Researcher: The target is a Sel1 repeat family protein from an Alphaproteobacteria bacterium: MGDVASARLFYERAAEAGDGQAALRLGETYDPNFLERAKLRAIKGDPKTAASWYWRAKELGVAEADILLKGVTK

The starting nanobody, numbered sequentially, is: QVQLVESGGGLVQPRGSLRLSCAASGFYISFFKMSWYRQAPGKEREMVSTINKSGSSTNYSDSVKGRFTISRDNAKNTVYLHMNSLKPEDTAVYYCNAGGSSSMPWGQGTQVTVSS

This is the structural model for those sequences.
Amino acid sequence: MGDVASARLFYERAAEAGDGQAALRLGETYDPNFLERAKLRAIKGDPKTAASWYWRAKELGVAEADILLKGVTK
Amino acid sequence: QVQLVESGGGLVQPRGSLRLSCAASGFYISFFKMSWYRQAPGKEREMVSTINKSGSSTNYSDSVKGRFTISRDNAKNTVYLHMNSLKPEDTAVYYCNAGGSSSMPWGQGTQVTVSS
């Protein structure tokens, strides 16, 4: 996806406004597991950033973020 | 692993001082407010101090206000509790936590024992 940077910016604004799903999606854009599955090899992941956003999503009521959090932290 | 590791506890004399550290791994503390809690034997875990994400705002329980100072170093992914004028009633296992949330796994804690 050639516009991951734009997606990250959009999701960040929504997540900061309290949108738990946006926090989840933002975490995915940093998640090496997601990036590998999506065949986005040019995109650098960051598992600590992914984990941090998934945790924020969990705090915002997105329960499925817990599974993604465990997957990125092994 | 998402993990918080507390350290710096020990046995001290009354009126002594200790500095506790809480090192985070697997995530960045800059995303969260951070808190210290303590639990004495047979008692419920109680909040001791909190610090917001930037470090610009801190809160303390009445029992430690004026004696303890919370601080954070986001670049080192570490939060601290500077404990001065220690009393026997400060004896407890001290824990840190992110977000003030029950969803963060607790660490092992660090034992602080103030002799009487």

All structures and binding effects here are predicted by computation, not measured.

The first step changes the binder's CDR1 with Y28T and F32L. How does it fare?

Modeller: It ranks far lower than the start. Originally, Y28 hydrogen-bonds to target D46, lies against K48 and T49, and bonds through its backbone to S52, while F32 rests on target W55, R56 and E59. The variant has no reliable pose. Smaller side chains may cover too little surface, but neither change is tested alone.

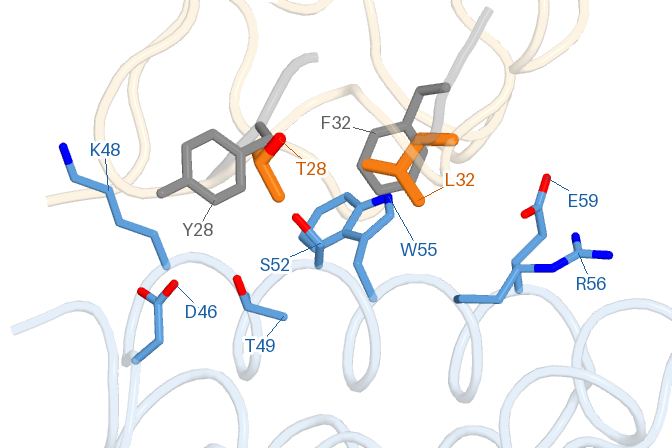
Y28T and F32L near target D46, K48, W55 and R56, with old side chains gray, new ones orange and target residues blue. These views use one predicted model apiece and draw its polar contacts as dashes; only those that persist from model to model count as bonds in the text.

Researcher: What about F27Y with Y28F?

Modeller: That underperforms in silico. Binder F27 only grazes target K48, A51 and S52, and phenylalanine at 28 lacks the hydroxyl to bond with D46. That loss may matter, though the uncertain pose leaves the cause open.

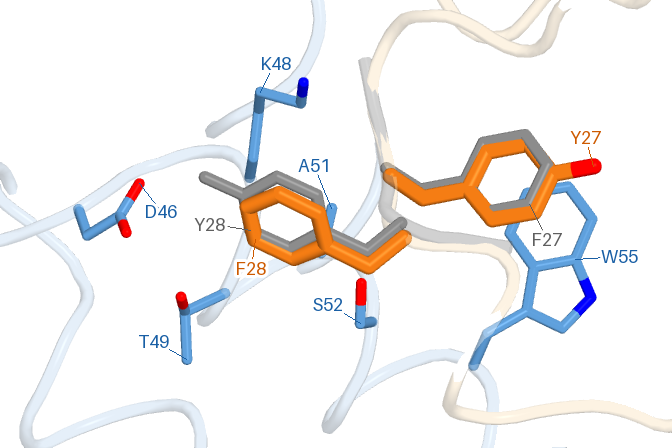
F27Y and Y28F near target D46, K48, A51 and S52.

Researcher: And Y28E alone?

Modeller: It is expected to hurt badly. No dependable pose emerges. Glutamate removes the ring lying against target K48 and T49 and would bring negative charge near D46, both plausible penalties. The start remains the incumbent.

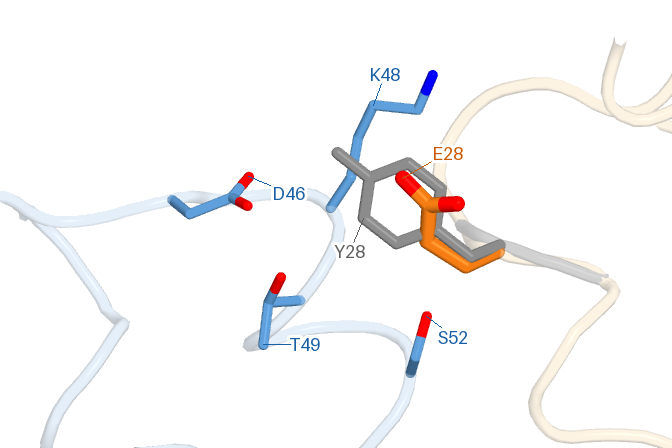
Y28E laid onto the earlier pose, beside target D46, K48 and T49.

Researcher: What do S103G and M104F do in CDR3?

Modeller: They come out ahead in the prediction, and both enter the incumbent. Binder S103 skims target W55 and K58, and glycine skims only W55. F104 sits against W55 as methionine does, and a ring may suit that broad indole better, though the glycine could also contribute.

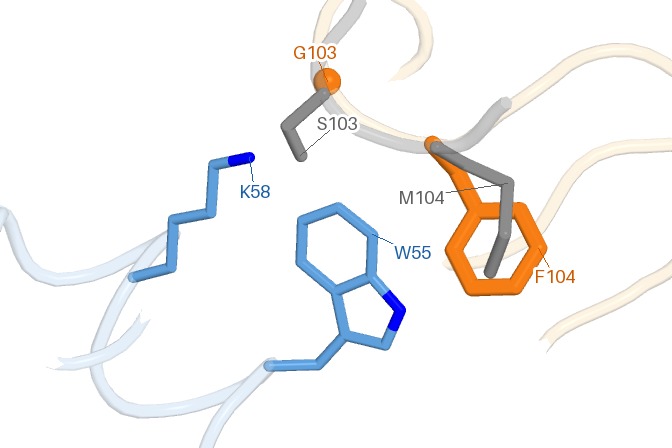
S103G and M104F beside target W55 and K58.

Researcher: Suppose we add Y28I and revert position 103 with G103S.

Modeller: The pair is inferior by the score. Binder I28 keeps the contacts with target K48 and T49 and the backbone bond to S52, but loses the hydrogen bond to D46. Either residue at 103 merely brushes W55, so the lost bond is the likelier cause.

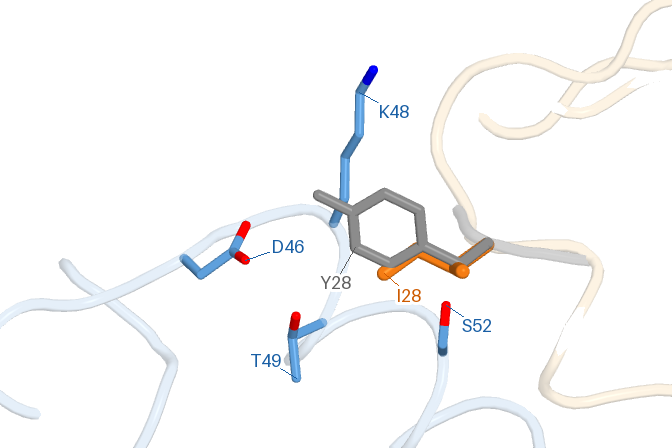
Y28I beside target D46, K48, T49 and S52.

Researcher: How about F31V in CDR1 with K53T in CDR2?

Modeller: They fall far behind in the prediction. In the incumbent, F31 covers target S52 and W53, and its backbone bonds to R56. Binder K53 lies near the similarly charged R56, so threonine could ease repulsion. Any such relief may be outweighed by losing the ring, but the variant gives no trustworthy pose to check.

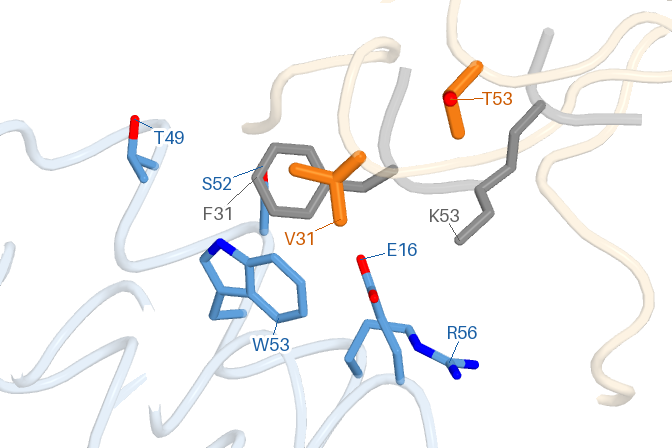
F31V and K53T near target E16, S52, W53 and R56.

Researcher: What if Y28T is paired with G100N in CDR3?

Modeller: It ranks much lower, with no settled pose. Binder G100 has only a glancing contact with target E59, whereas threonine at 28 is probably too short to replace tyrosine's bond to D46. Both poor pairings of Y28T cast suspicion on it without isolating it.

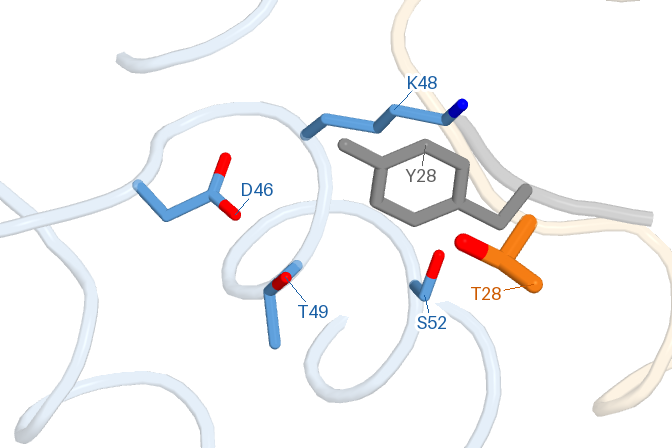
Y28T beside target D46, K48 and T49.

Researcher: And Y28R with G99R?

Modeller: These are expected to hurt greatly. Arginine at 28 could in principle pair with target D46, and arginine at 99 with E59, which G99 hardly reaches. Yet no convincing pose forms, suggesting that opposite charges nearby are not enough.

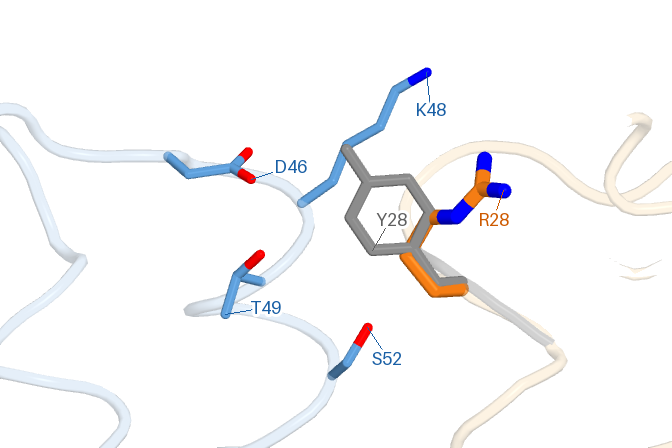
Y28R laid onto the earlier pose, beside target D46 and K48.

Researcher: What happens with G26E and F27L in CDR1?

Modeller: This step outperforms the incumbent in silico, and both changes are kept. Binder G26 and F27 make only faint contacts around target K48, A51 and S52. Now E26 lies against T73 and hydrogen-bonds to the K74 backbone, while L27 nestles against A51, S52 and W55. Binder Q1 loses its backbone bond to T73, but the closer fit of the two new side chains seems to compensate.

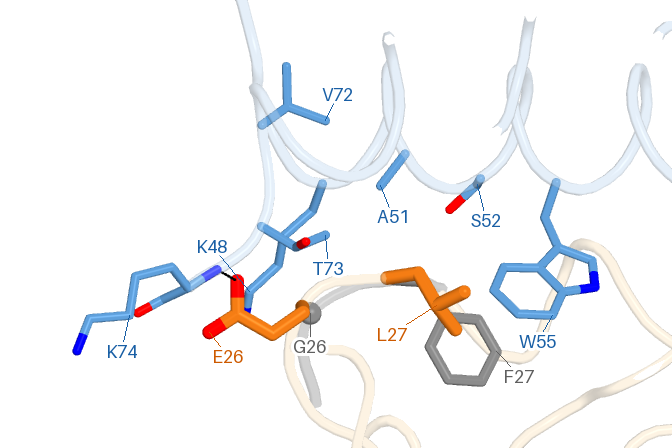
G26E and F27L near target A51, S52, W55, T73 and K74.

Researcher: How do S102I and F104Y compare in CDR3?

Modeller: They rank lower. Binder I102 has no steady contact where serine grazes target W55, and Y104 keeps W55 while adding K58. Elsewhere, binder F32 gains contact with S52 and L27 loses A51. These mixed shifts don't clearly explain the decline.

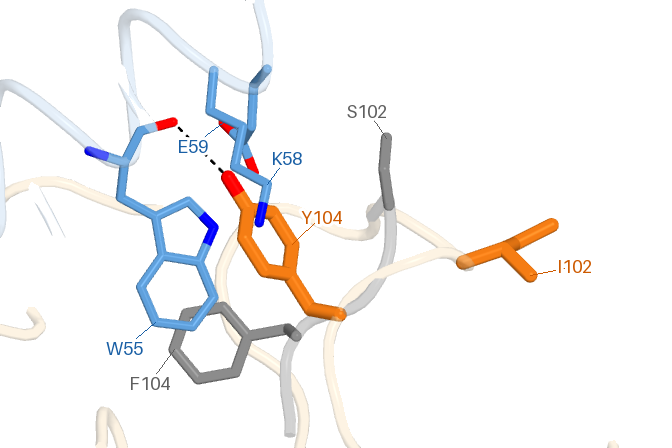
S102I and F104Y near target W55, K58 and E59.

Researcher: What about Y28D with S101L?

Modeller: The variant is far inferior by the score. Its pose is unresolved. Aspartate would set an acid near target D46, and leucine cannot reproduce the hydrogen bond from binder S101 to target E59. Either could be responsible.

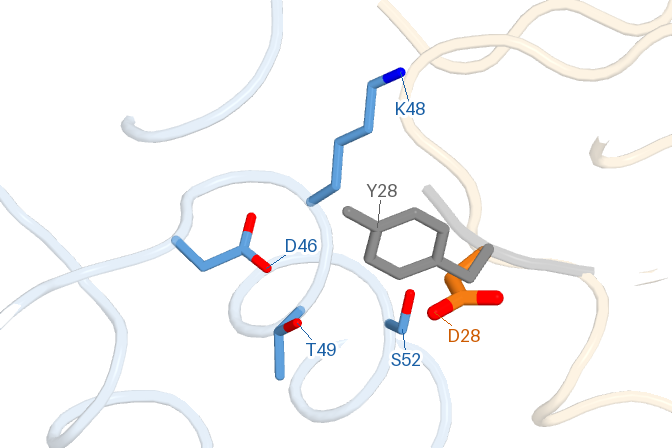
Y28D laid onto the earlier pose, beside target D46 and K48.

Researcher: And Y28N with G103L?

Modeller: They underperform severely in silico, again without a credible pose. Asparagine can hydrogen-bond but lacks tyrosine's reach toward target D46 and its flat face for K48 and T49. Leucine may also strain CDR3 where glycine just brushes W55.

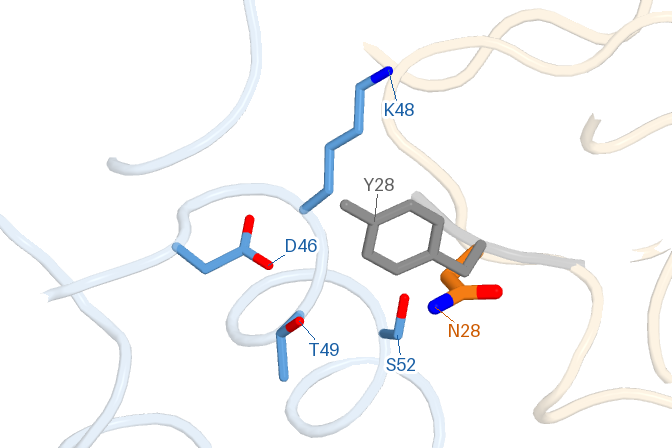
Y28N laid onto the earlier pose, beside target D46, K48 and T49.

Researcher: What does F31Y do by itself?

Modeller: It ranks about level, so the incumbent keeps F31. Both rings cover target S52 and W53. Y31 shows a backbone bond to R56, as F31 does in an earlier design, and binder F32 picks up S52. The added hydroxyl appears tolerated but offers no evident gain.

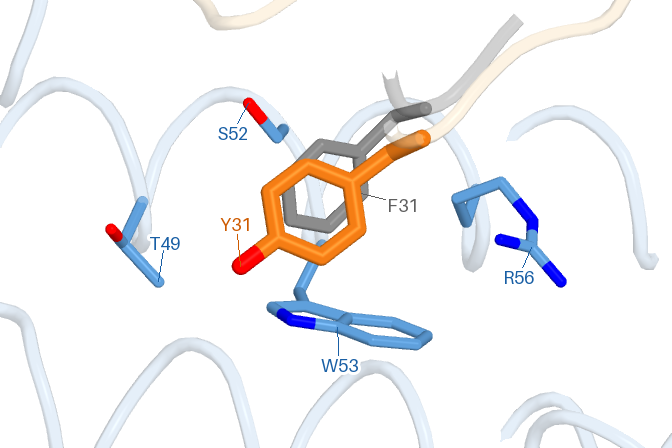
F31Y near target S52, W53 and R56.

Researcher: Suppose we combine F32P and F104Q.

Modeller: That comes out far behind in the prediction. The incumbent's F32 and F104 both lean on target W55, with F32 also covering R56 and E59. Removing both rings probably strips that patch of its nonpolar partners, and proline may distort CDR1. No reliable pose remains.

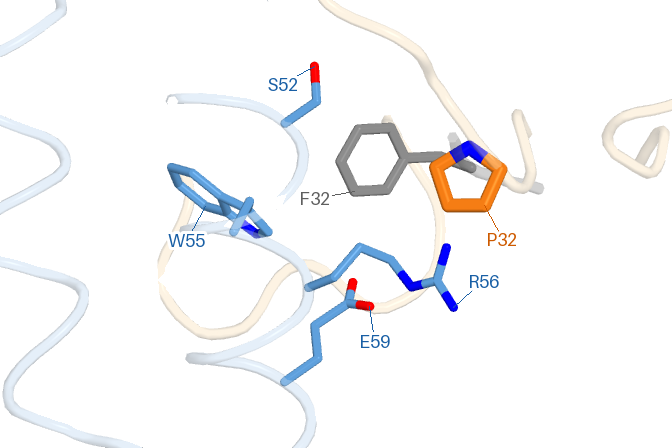
F32P laid onto the earlier pose, beside target W55, R56 and E59.

Researcher: What about G100K alone?

Modeller: It is expected to help, and joins the incumbent. Binder G100 has no lasting target contact at this stage, whereas K100 makes a backbone hydrogen bond to target E59. Lysine may steady the loop, and its charge suits an acidic neighbour, although no salt bridge appears.

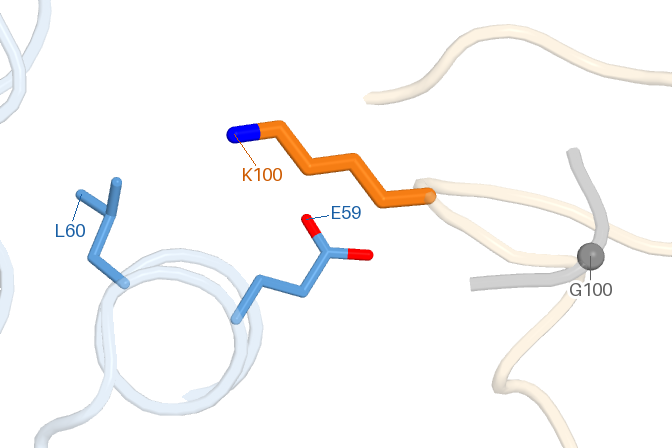
G100K near target E59 and L60, with the old binder laid onto the new pose.

Researcher: How do F32G and P105E fare?

Modeller: They rank far lower, and the pose becomes uncertain. In the incumbent, F32 lies across target S52, W55 and R56, and CDR3's P105 rests on W55. Glycine would leave a gap and glutamate would put charge against the indole, so either might be costly.

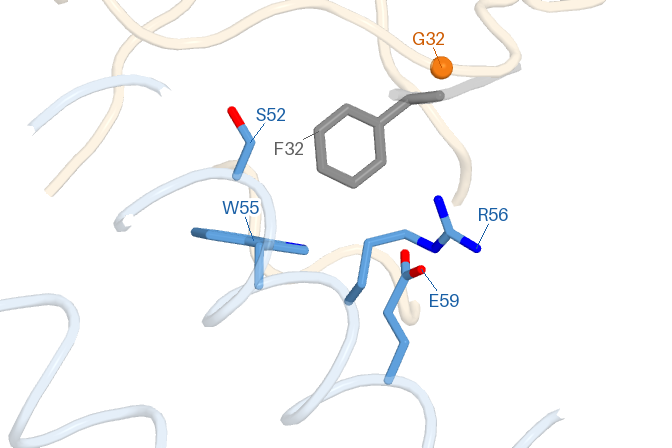
F32G laid onto the earlier pose, beside target S52, W55 and R56.

Researcher: And E26Y with F32H?

Modeller: They are expected to hurt substantially. Tyrosine could disrupt binder E26's fit against target T73 and K74, while histidine offers W55 a smaller, more polar ring than F32. With no firm pose, those remain inferences.

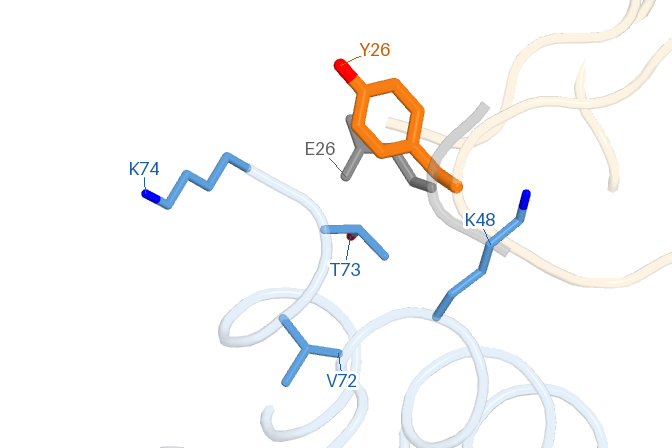
E26Y near target V72, T73 and K74.

Researcher: Which design is best overall?

Modeller: The one carrying G26E, F27L, G100K, S103G and M104F. It ranks far higher than the start, with a confidently predicted interface: QVQLVESGGGLVQPRGSLRLSCAASELYISFFKMSWYRQAPGKEREMVSTINKSGSSTNYSDSVKGRFTISRDNAKNTVYLHMNSLKPEDTAVYYCNAGKSSGFPWGQGTQVTVSS

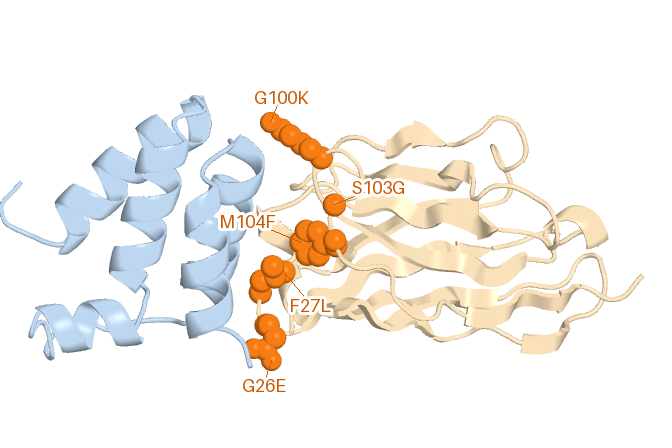
The final complex, target pale blue and binder pale orange, with changed side chains as orange spheres.

Researcher: What does this target want from a binder?

Modeller: The predictions favor an interface led by CDR1. Tyrosine at binder position 28 combines a hydrogen bond to target D46 with a ring against K48 and T49. Position 31 takes phenylalanine or tyrosine over target S52 and W53. Target W55 appears to want nonpolar company, supplied by binder V2, L27, F32, F104 and P105.

Polar contacts sit around that core. Binder E26 and Q1 bond to the target's K74 backbone, and K100 bonds to E59. Binder K53 forms a salt bridge with target E16 in the final model, despite lying near R56.

The predictions argue against replacing Y28, shrinking F31 or F32, or swapping the nonpolar residues around target W55 for polar ones. Most of that evidence comes from paired changes, so it is firmer for these patches than for any single substitution.